# Mutating a minibinder against a 2Fe-2S ferredoxin-type protein

The target was a 2Fe-2S ferredoxin-type domain-containing protein from Pseudomonadota.

Target sequence, possibly one domain of the protein: MAECPVPVVFSRSAKEARWQPGGGSLLDLAEARGLTPEFSCRGGSCGTCKTRILAGQVSYTSPPAVAMGADEILICCSVPAASADHTVGLVLDL

Starting minibinder sequence: SETDQLLRNIDEHLDFAYSMKNQAKSKKDKKRFDQLMKSLNLIMRAMKKIKAKNGGGMKKKLFKIFKRLQLRVFKHILILSIKVIKKNHQ

The two are predicted to dock like this:
């Protein structure tokens, strides 16, 4: 998990946010910016929070329980990875 | 288009960074150039994916965000380049 603020671009909505350490999941960040992503649970077991990641890397607070494509993440249980580029951060297809 | 021009500008910034990396004598400075070049490549890849998905275009607000991000990375490249030039002239 990243230990410093990470910029996050939501490319479909053209919104920008800054994820803070301890600030919750990428789903929490999206909701704080006024997005309404699909989800049924918050633990990563149902797969409805699948989101395409266009740039950057994430780590999971709960192991994903569903099959995912190479460029897919579960925003309900993920945060920016410790290895994330903190200048550019993440670009999510949301 | 503006998106194509920004992509070309980022390529030029990558070429400049690569040239300055080759002039750097320290492994630390070379590694820092690699990190900055990786950041520019991340921006370019994201822009190309979005451009392909949207039929060659990009929303104005999103374009401004990517332009600002790449300029921030290029500022870091310029600062590091000045450091390398000063070191090489000692």
């Amino acid at each position: 998990m990243a230990e410093c603020p990470v910029p996050v671009v939501f490319s479909r909505s053209a919104k920008e946010a800054r994820w803070q350490p301890g600030g919750g999941s990428l789903l929490d960040l999206a909701e704080a910016r006024g997005l309404t992503p699909e989800f049924s649970c918050r633990g990563g077991s149902c797969g409805t929070c699948k989101t395409r990641i266009l740039a950057g890397q994430v780590s999971y607070t709960s192991p994903p329980a569903v099959a995912m494509g190479a460029d897919e993440i579960l925003i309900c249980c993920s945060v920016p990875a410790a290895s994330a580029d903190h200048t550019v951060g993440l670009v999510l297809d949301l | 288009s503006e998106t194509d021009q920004l992509l070309r500008n980022i390529d030029e910034h990558l070429d400049f960074a690569y040239s300055m990396k080759n002039q750097a004598k320290s492994k630390k400075d070379k590694k820092r150039f690699d990190q900055l070049m990786k950041s520019l490549n991340l921006i370019m890849r994201a822009m190309k994916k979005i451009k392909a998905k949207n039929g060659g275009g990009m929303k104005k607000k999103l374009f401004k965000i990517f332009k600002r991000l790449q300029l921030r990375v290029f500022k870091h490249i310029l600062i590091l380049s000045i450091k390398v030039i000063k070191k090489n002239h000692q």

All structures and binding effects described here were computed, and none was measured.

Round 1. K49W, in the binder's second helix, lowered predicted affinity. The lysine had rested against target L54 and formed a hydrogen bond with its backbone. With tryptophan, the binder could not be placed on the target with confidence. A rigid, bulky ring was probably a poor substitute for a flexible chain that offered both a nonpolar stem and a polar tip. The starting design was kept.

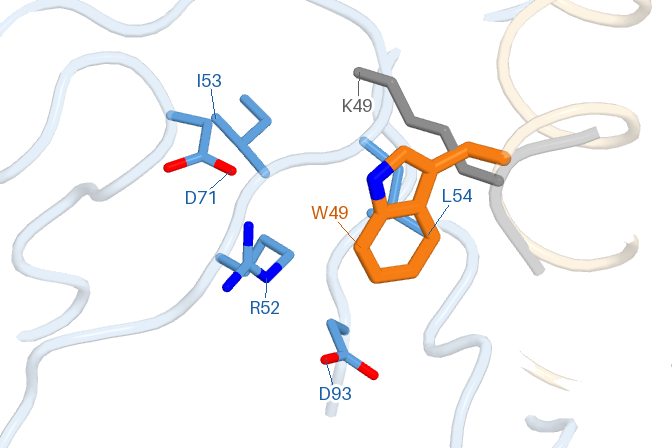
K49W, with the old side chain in gray, the new one in orange, and target residues R52, I53, L54, D71 and D93 in blue. Throughout, dashed lines are the polar contacts of just the one model drawn; the text counts only contacts that most of the models share.

Round 2. With F66L, in the third helix, the design was predicted to bind worse. The phenylalanine had packed against V91, on a strand of the target, and the leucine variant had no reliable binding pose. Leucine is also hydrophobic, so the result suggested that the size or flat shape of the ring mattered as well. F66 stayed.

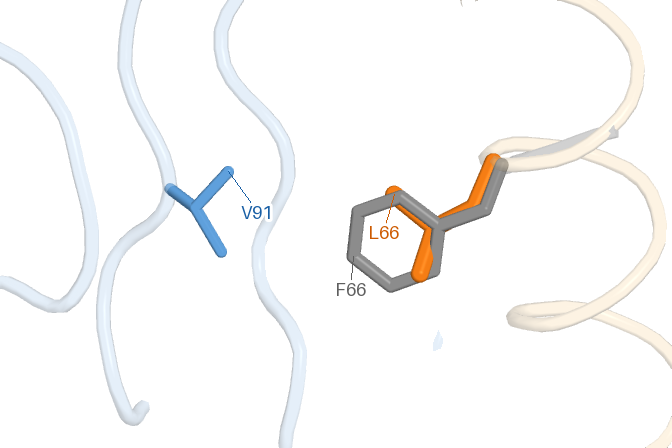
F66L near target V91, with the variant laid onto the earlier design's pose.

Round 3. K59S, in the loop before the third helix, scored above the starting design. The lysine had donated a hydrogen bond to the backbone of target R12, whereas serine only grazed target A14. Losing that bond did not explain the gain, though a small polar residue may have suited the loop better. This variant became the best design so far.

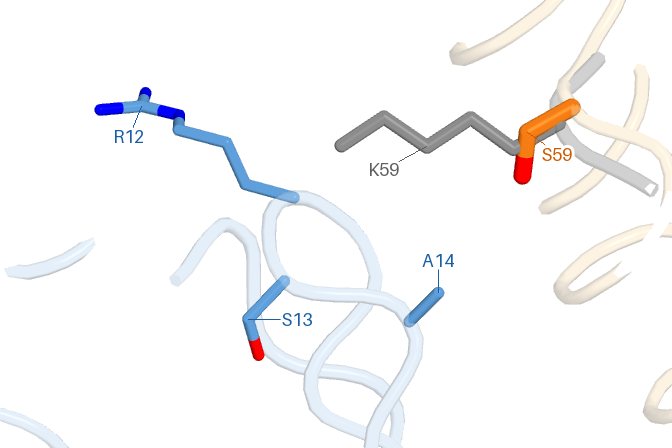
K59S beside target R12, S13 and A14.

Round 4. The predicted effect of H76N, in the third helix, was positive. The histidine had only brushed target T87, and asparagine made no lasting contact with the target. Elsewhere, binder L42 picked up packing against target D85, a contact also seen in the starting design. The benefit may therefore have been indirect, through the seating of the second helix. H76N was carried forward with K59S.

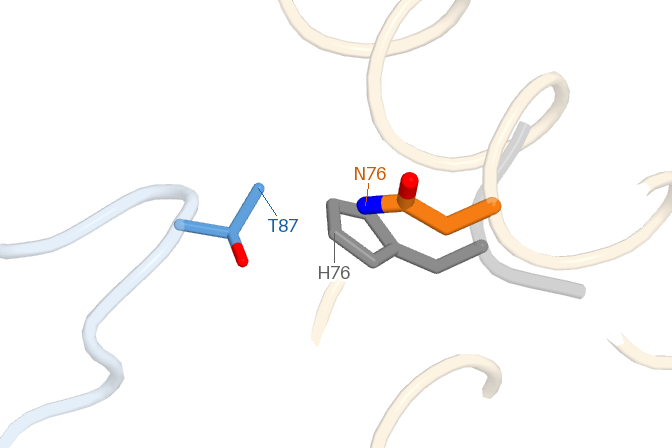
H76N and target T87.

Round 5. I50S, in the second helix, scored far below the best design so far. The isoleucine had lain against target L54, pairing two hydrophobic side chains, and no dependable pose was found with serine. A short, polar side chain would probably leave that leucine poorly covered. The mutation was dropped.

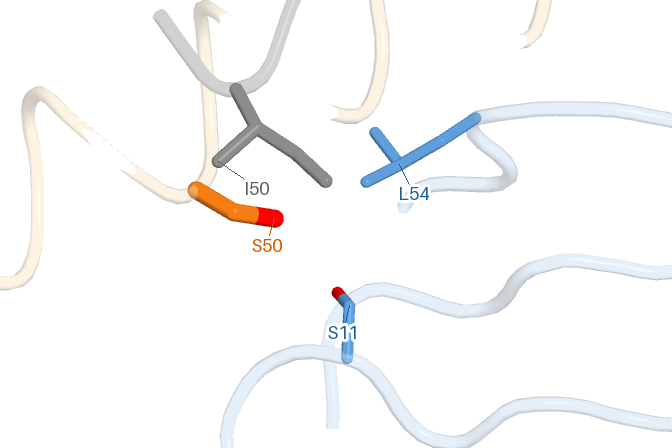
I50S with target S11 and L54.

Round 6. For K53E+R68Q, in the second and third helices, predicted affinity was much lower. Binder K53 had formed a salt bridge with target D93 while sitting near the positive target residues R12 and R52, and glutamate bridged to R52 instead. Binder R68 had paired with target E16, but glutamine found no steady partner. Packing shifted too: binder L62 gained target A14, binder I65 moved from A14 to target K15, and binder L42 lost target D85. The new salt bridge apparently did not offset the losses, although the two mutations' effects could not be separated. Neither was kept.

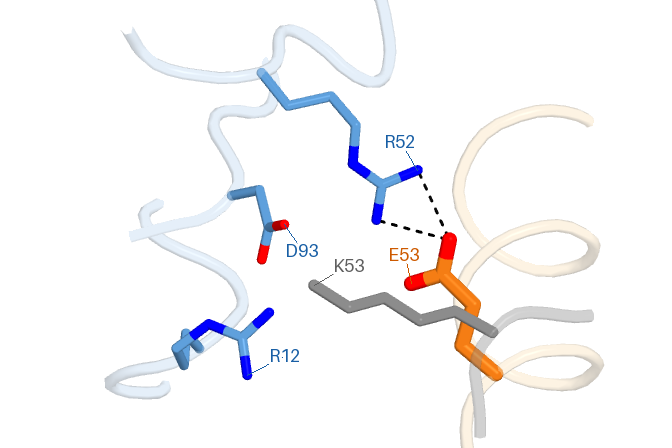
K53E among target R12, R52 and D93.

Round 7. The R68L variant was predicted to bind far worse. This single change in the third helix removed the salt bridge to target E16, and the binder's placement became uncertain. Leucine has neither the charge nor the reach of arginine, which pointed to the ion pair as an important anchor on that target strand. R68 was retained.

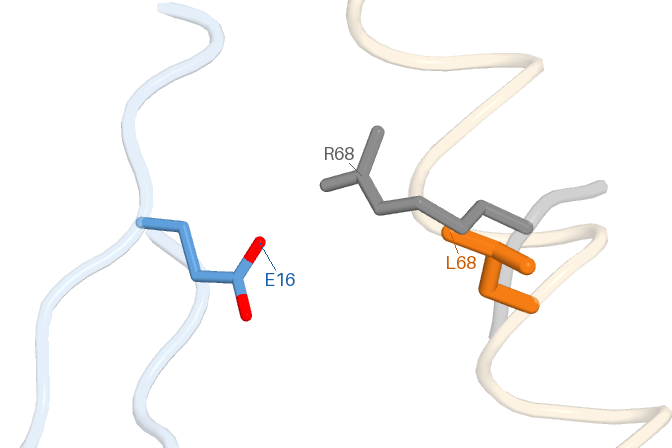
R68L and target E16.

Round 8. I65K, also in the third helix, had a strongly negative predicted effect. The isoleucine had packed across the target's strand residues V9, A14 and E16, and the lysine variant gave no trustworthy complex. Lysine might look like a partner for E16, but it probably brought a charge onto the nonpolar patch formed by V9 and A14. The design kept I65.

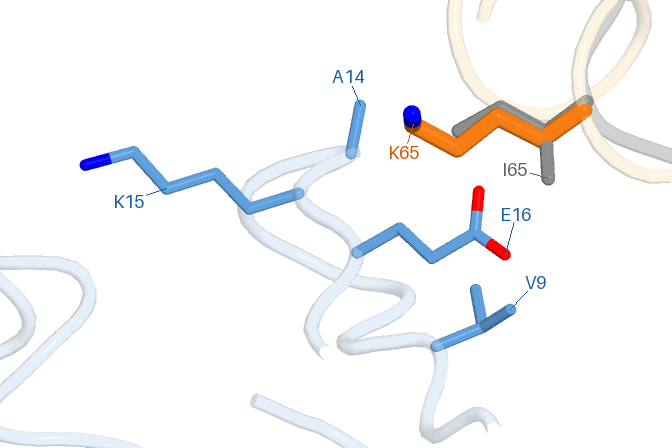
I65K with target V9, A14, K15 and E16.

Round 9. L7A+R72N raised predicted affinity. Position 7, in the first helix, had no steady target contact as either residue. In the third helix, R72 had leaned on target T87, and asparagine gave up that contact. Binder V73 also left T87, and binder K49 lost its hydrogen bond to the backbone of target L54. In exchange, binder L42 gained packing against target A55 and V88. That hydrophobic contact may have outweighed the losses, but neither mutation could be credited alone. Both joined the best design so far.

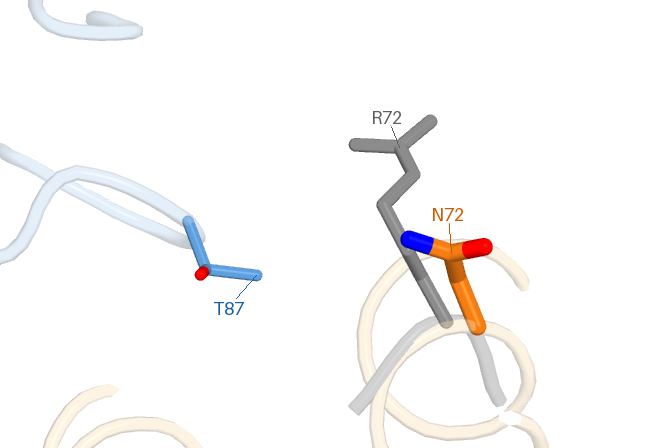
R72N near target T87.

Round 10. R45T+L62V scored below the best design so far. In the second helix, position 45 made only glancing contact with target L54, whether as arginine or threonine. In the third, L62 had packed against target S11, and valine touched both S11 and A14. These contacts gave no clear reason for the decline. Both new residues branch at the beta carbon, which tends to be less favorable in helices and may have contributed. The pair was discarded.

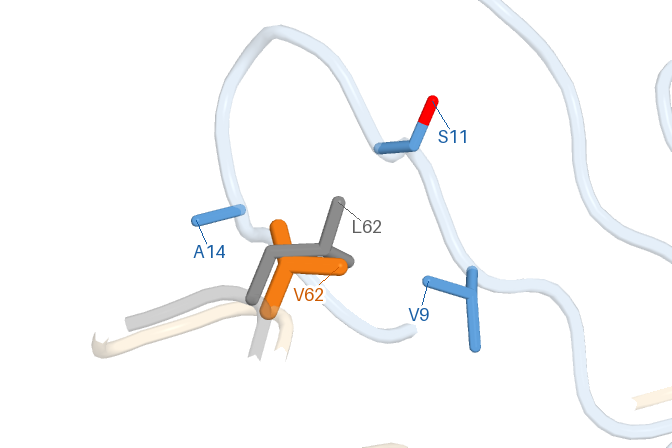
L62V with target V9, S11 and A14.

Round 11. Predicted affinity was lower with Y18F, in the first helix. Neither tyrosine nor phenylalanine made a persistent contact with the target, so the interface offered no explanation. The mutation removed only a hydroxyl group, which may have had a role within the binder itself. Y18 stayed.

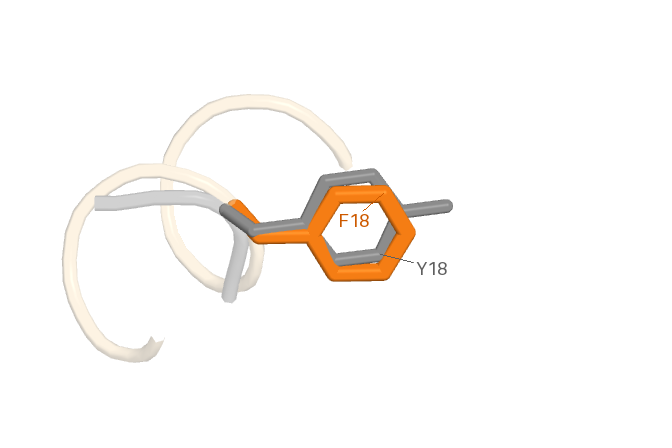
Y18F, with no target residue close enough to be drawn.

Round 12. With R68N, in the third helix, the predicted effect was strongly negative. The short, neutral asparagine made no stable target contact in place of the salt bridge to E16. Binder K49 traded a salt bridge with target D71 for a hydrogen bond to the backbone of target L54, binder L42 lost target D85, and binder I65 gained target K15. Changes on both helices suggested that the arginine helped set the position of the whole binder, and it was again retained.

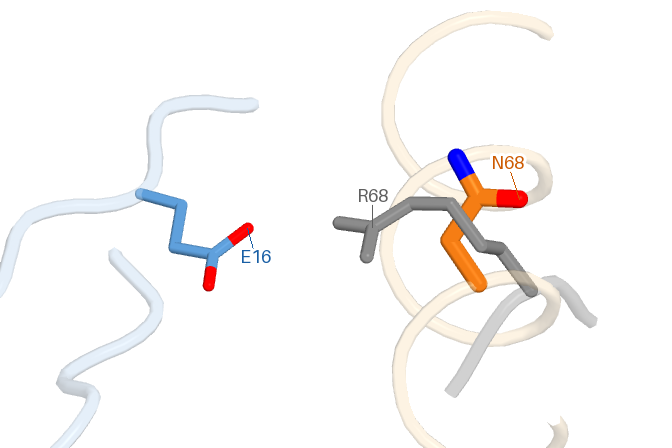
R68N beside target E16.

Round 13. The design carrying S39F+I50L, both in the second helix, was predicted to bind much worse. Binder S39 had formed a hydrogen bond with target D85, and I50 had covered target L54. The variant could not be docked reliably. Phenylalanine replaced a small hydrogen bond donor with a large ring, while leucine changed the shape of a hydrophobic contact. Either could have been responsible, and neither was carried forward.

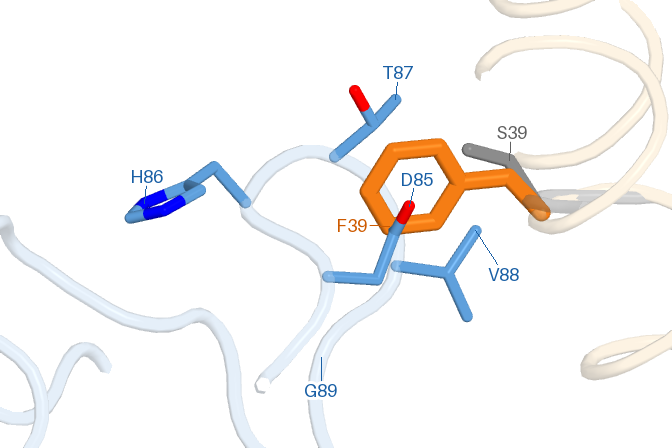
S39F near target D85, H86, T87, V88 and G89, with the variant laid onto the earlier design's pose.

Round 14. S39E+R68V scored far below the best design so far. The original residues had engaged acidic groups on the target, D85 from the second helix and E16 from the third, and without them no convincing pose emerged. Glutamate would be expected to repel D85, and valine cannot form a salt bridge, so both were plausible causes. The pair was rejected.

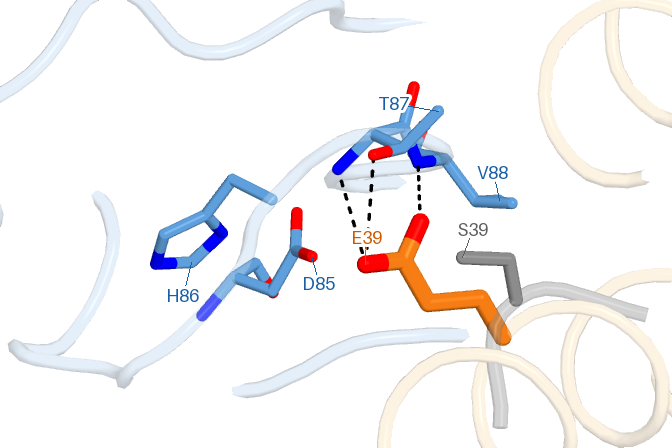
S39E with target D85, H86, T87 and V88.

Round 15. L62M, in the third helix, had a negative predicted effect. Leucine had rested on target S11, while the longer methionine reached target V9 and A14 as well. As in round 10, wider contact from this position came without a better result. The cost of ordering a flexible side chain was one possible reason, but the contacts alone did not settle it. L62 was kept.

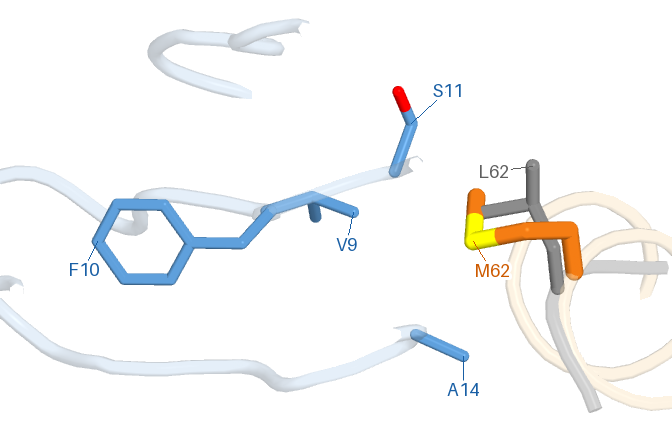
L62M among target V9, F10, S11 and A14.

Round 16. Predicted affinity was far lower for L62S+I65F. These neighbors on one face of the third helix had together covered target V9, S11, A14 and E16, and the variant had no well-defined position on the target. Serine may have left a gap, and phenylalanine may have crowded the strands, though their separate effects were unknown. Both mutations were dropped.

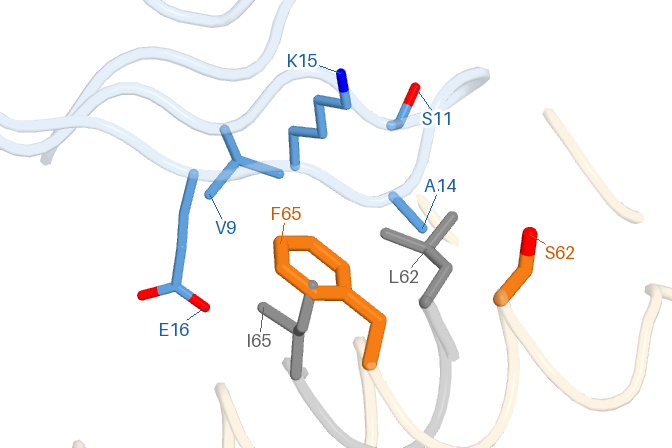
L62S+I65F with target V9, S11, A14, K15 and E16.

Round 17. With S39M, in the second helix, the design was predicted to bind far worse. Methionine could not replace the serine's hydrogen bond to target D85, and the modelled complex was unreliable. Unlike rounds 13 and 14, this round showed that changing position 39 alone was enough for a large decline. Added bulk, the missing hydroxyl or both could have caused it. S39 stayed.

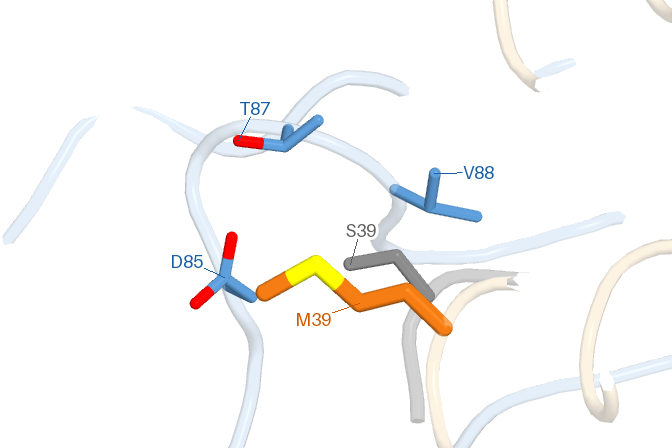
S39M near target D85, T87 and V88.

Round 18. L42I, in the second helix, gave higher predicted affinity. Leucine had packed against target A55, D85 and V88, and isoleucine held on to D85 and V88 while leaving A55. The two side chains have the same size but branch differently, so the gain may have come from a better fit against the target loop carrying D85 and V88. This variant became the best design so far.

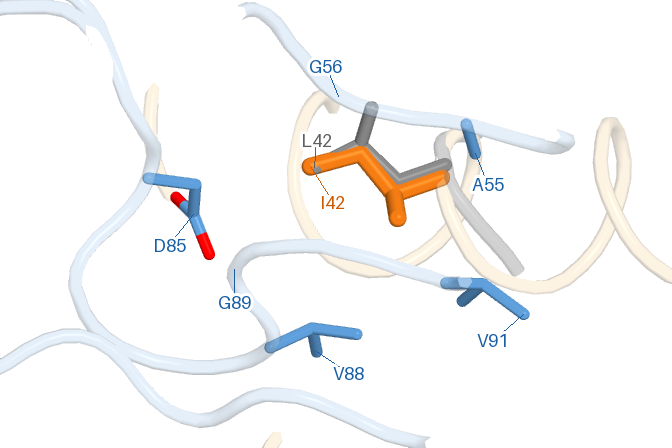
L42I with target A55, G56, D85, V88, G89 and V91.

Round 19. S39H, in the second helix, scored far below the best design so far. Histidine preserved the hydrogen bond to target D85 and added packing against D85 and V88. However, binder I42 lost its contact with D85, and binder A46 came away from target V91. The larger side chain may have propped the helix off the surface, suggesting that small size mattered here even when the hydrogen bond survived. The mutation was not kept.

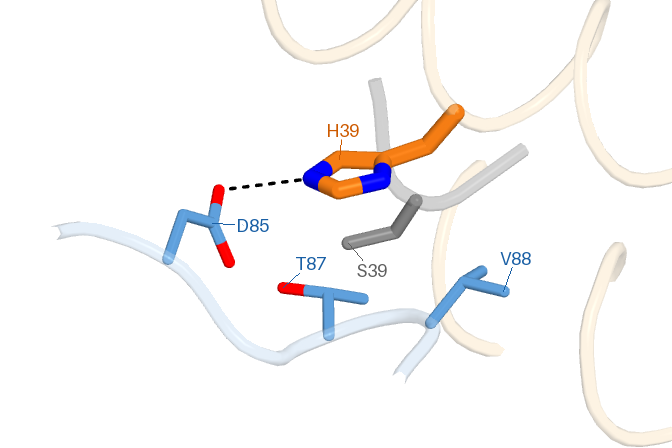
S39H beside target D85, T87 and V88.

The best design overall came from round 18 and carried L7A+L42I+K59S+R72N+H76N. It was predicted to bind far better than the starting design, and its interface was modelled with confidence.

Final minibinder sequence: SETDQLARNIDEHLDFAYSMKNQAKSKKDKKRFDQLMKSLNIIMRAMKKIKAKNGGGMSKKLFKIFKRLQLNVFKNILILSIKVIKKNHQ

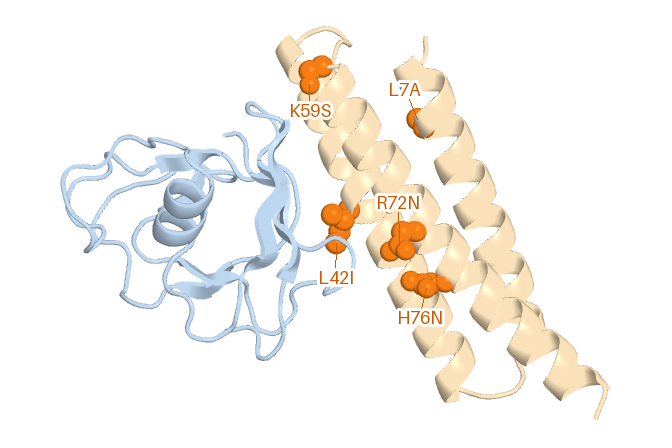
The final complex, with the target in pale blue, the binder in pale orange, and side chains that differ from the start as orange spheres.

For this target, the predictions favored a binder that presented hydrophobic side chains from two helices, flanked by polar anchors. On the second helix, they favored isoleucine at 42 against target D85 and V88, and isoleucine at 50 against target L54. Binder I43, R45 and A46 added packing on target V88, A55 and V91, respectively, but were not tested individually. On the third helix, the preferred residues were leucine at 62 by target S11, isoleucine at 65 across target V9, A14 and E16, and phenylalanine at 66 on target V91.

The best-supported polar anchors were a small serine at 39, hydrogen bonded to target D85, and a long, positive arginine at 68, paired with target E16. Lysine at 49, which met target L54 and D71, was preferred to tryptophan. Binder K53 bridged to target D93, though its own contribution was never isolated.

The predictions disfavored larger residues at 39, neutral ones at 68, and polar or charged ones at 50 and 65. Gains came from a subtle change of shape at 42 and from variants with smaller polar residues at the edge of the interface, at 59, 72 and 76, with the change at 72 tested only alongside L7A. Extra contacts did not by themselves raise predicted affinity, and every improved design left the serine and arginine anchors in place.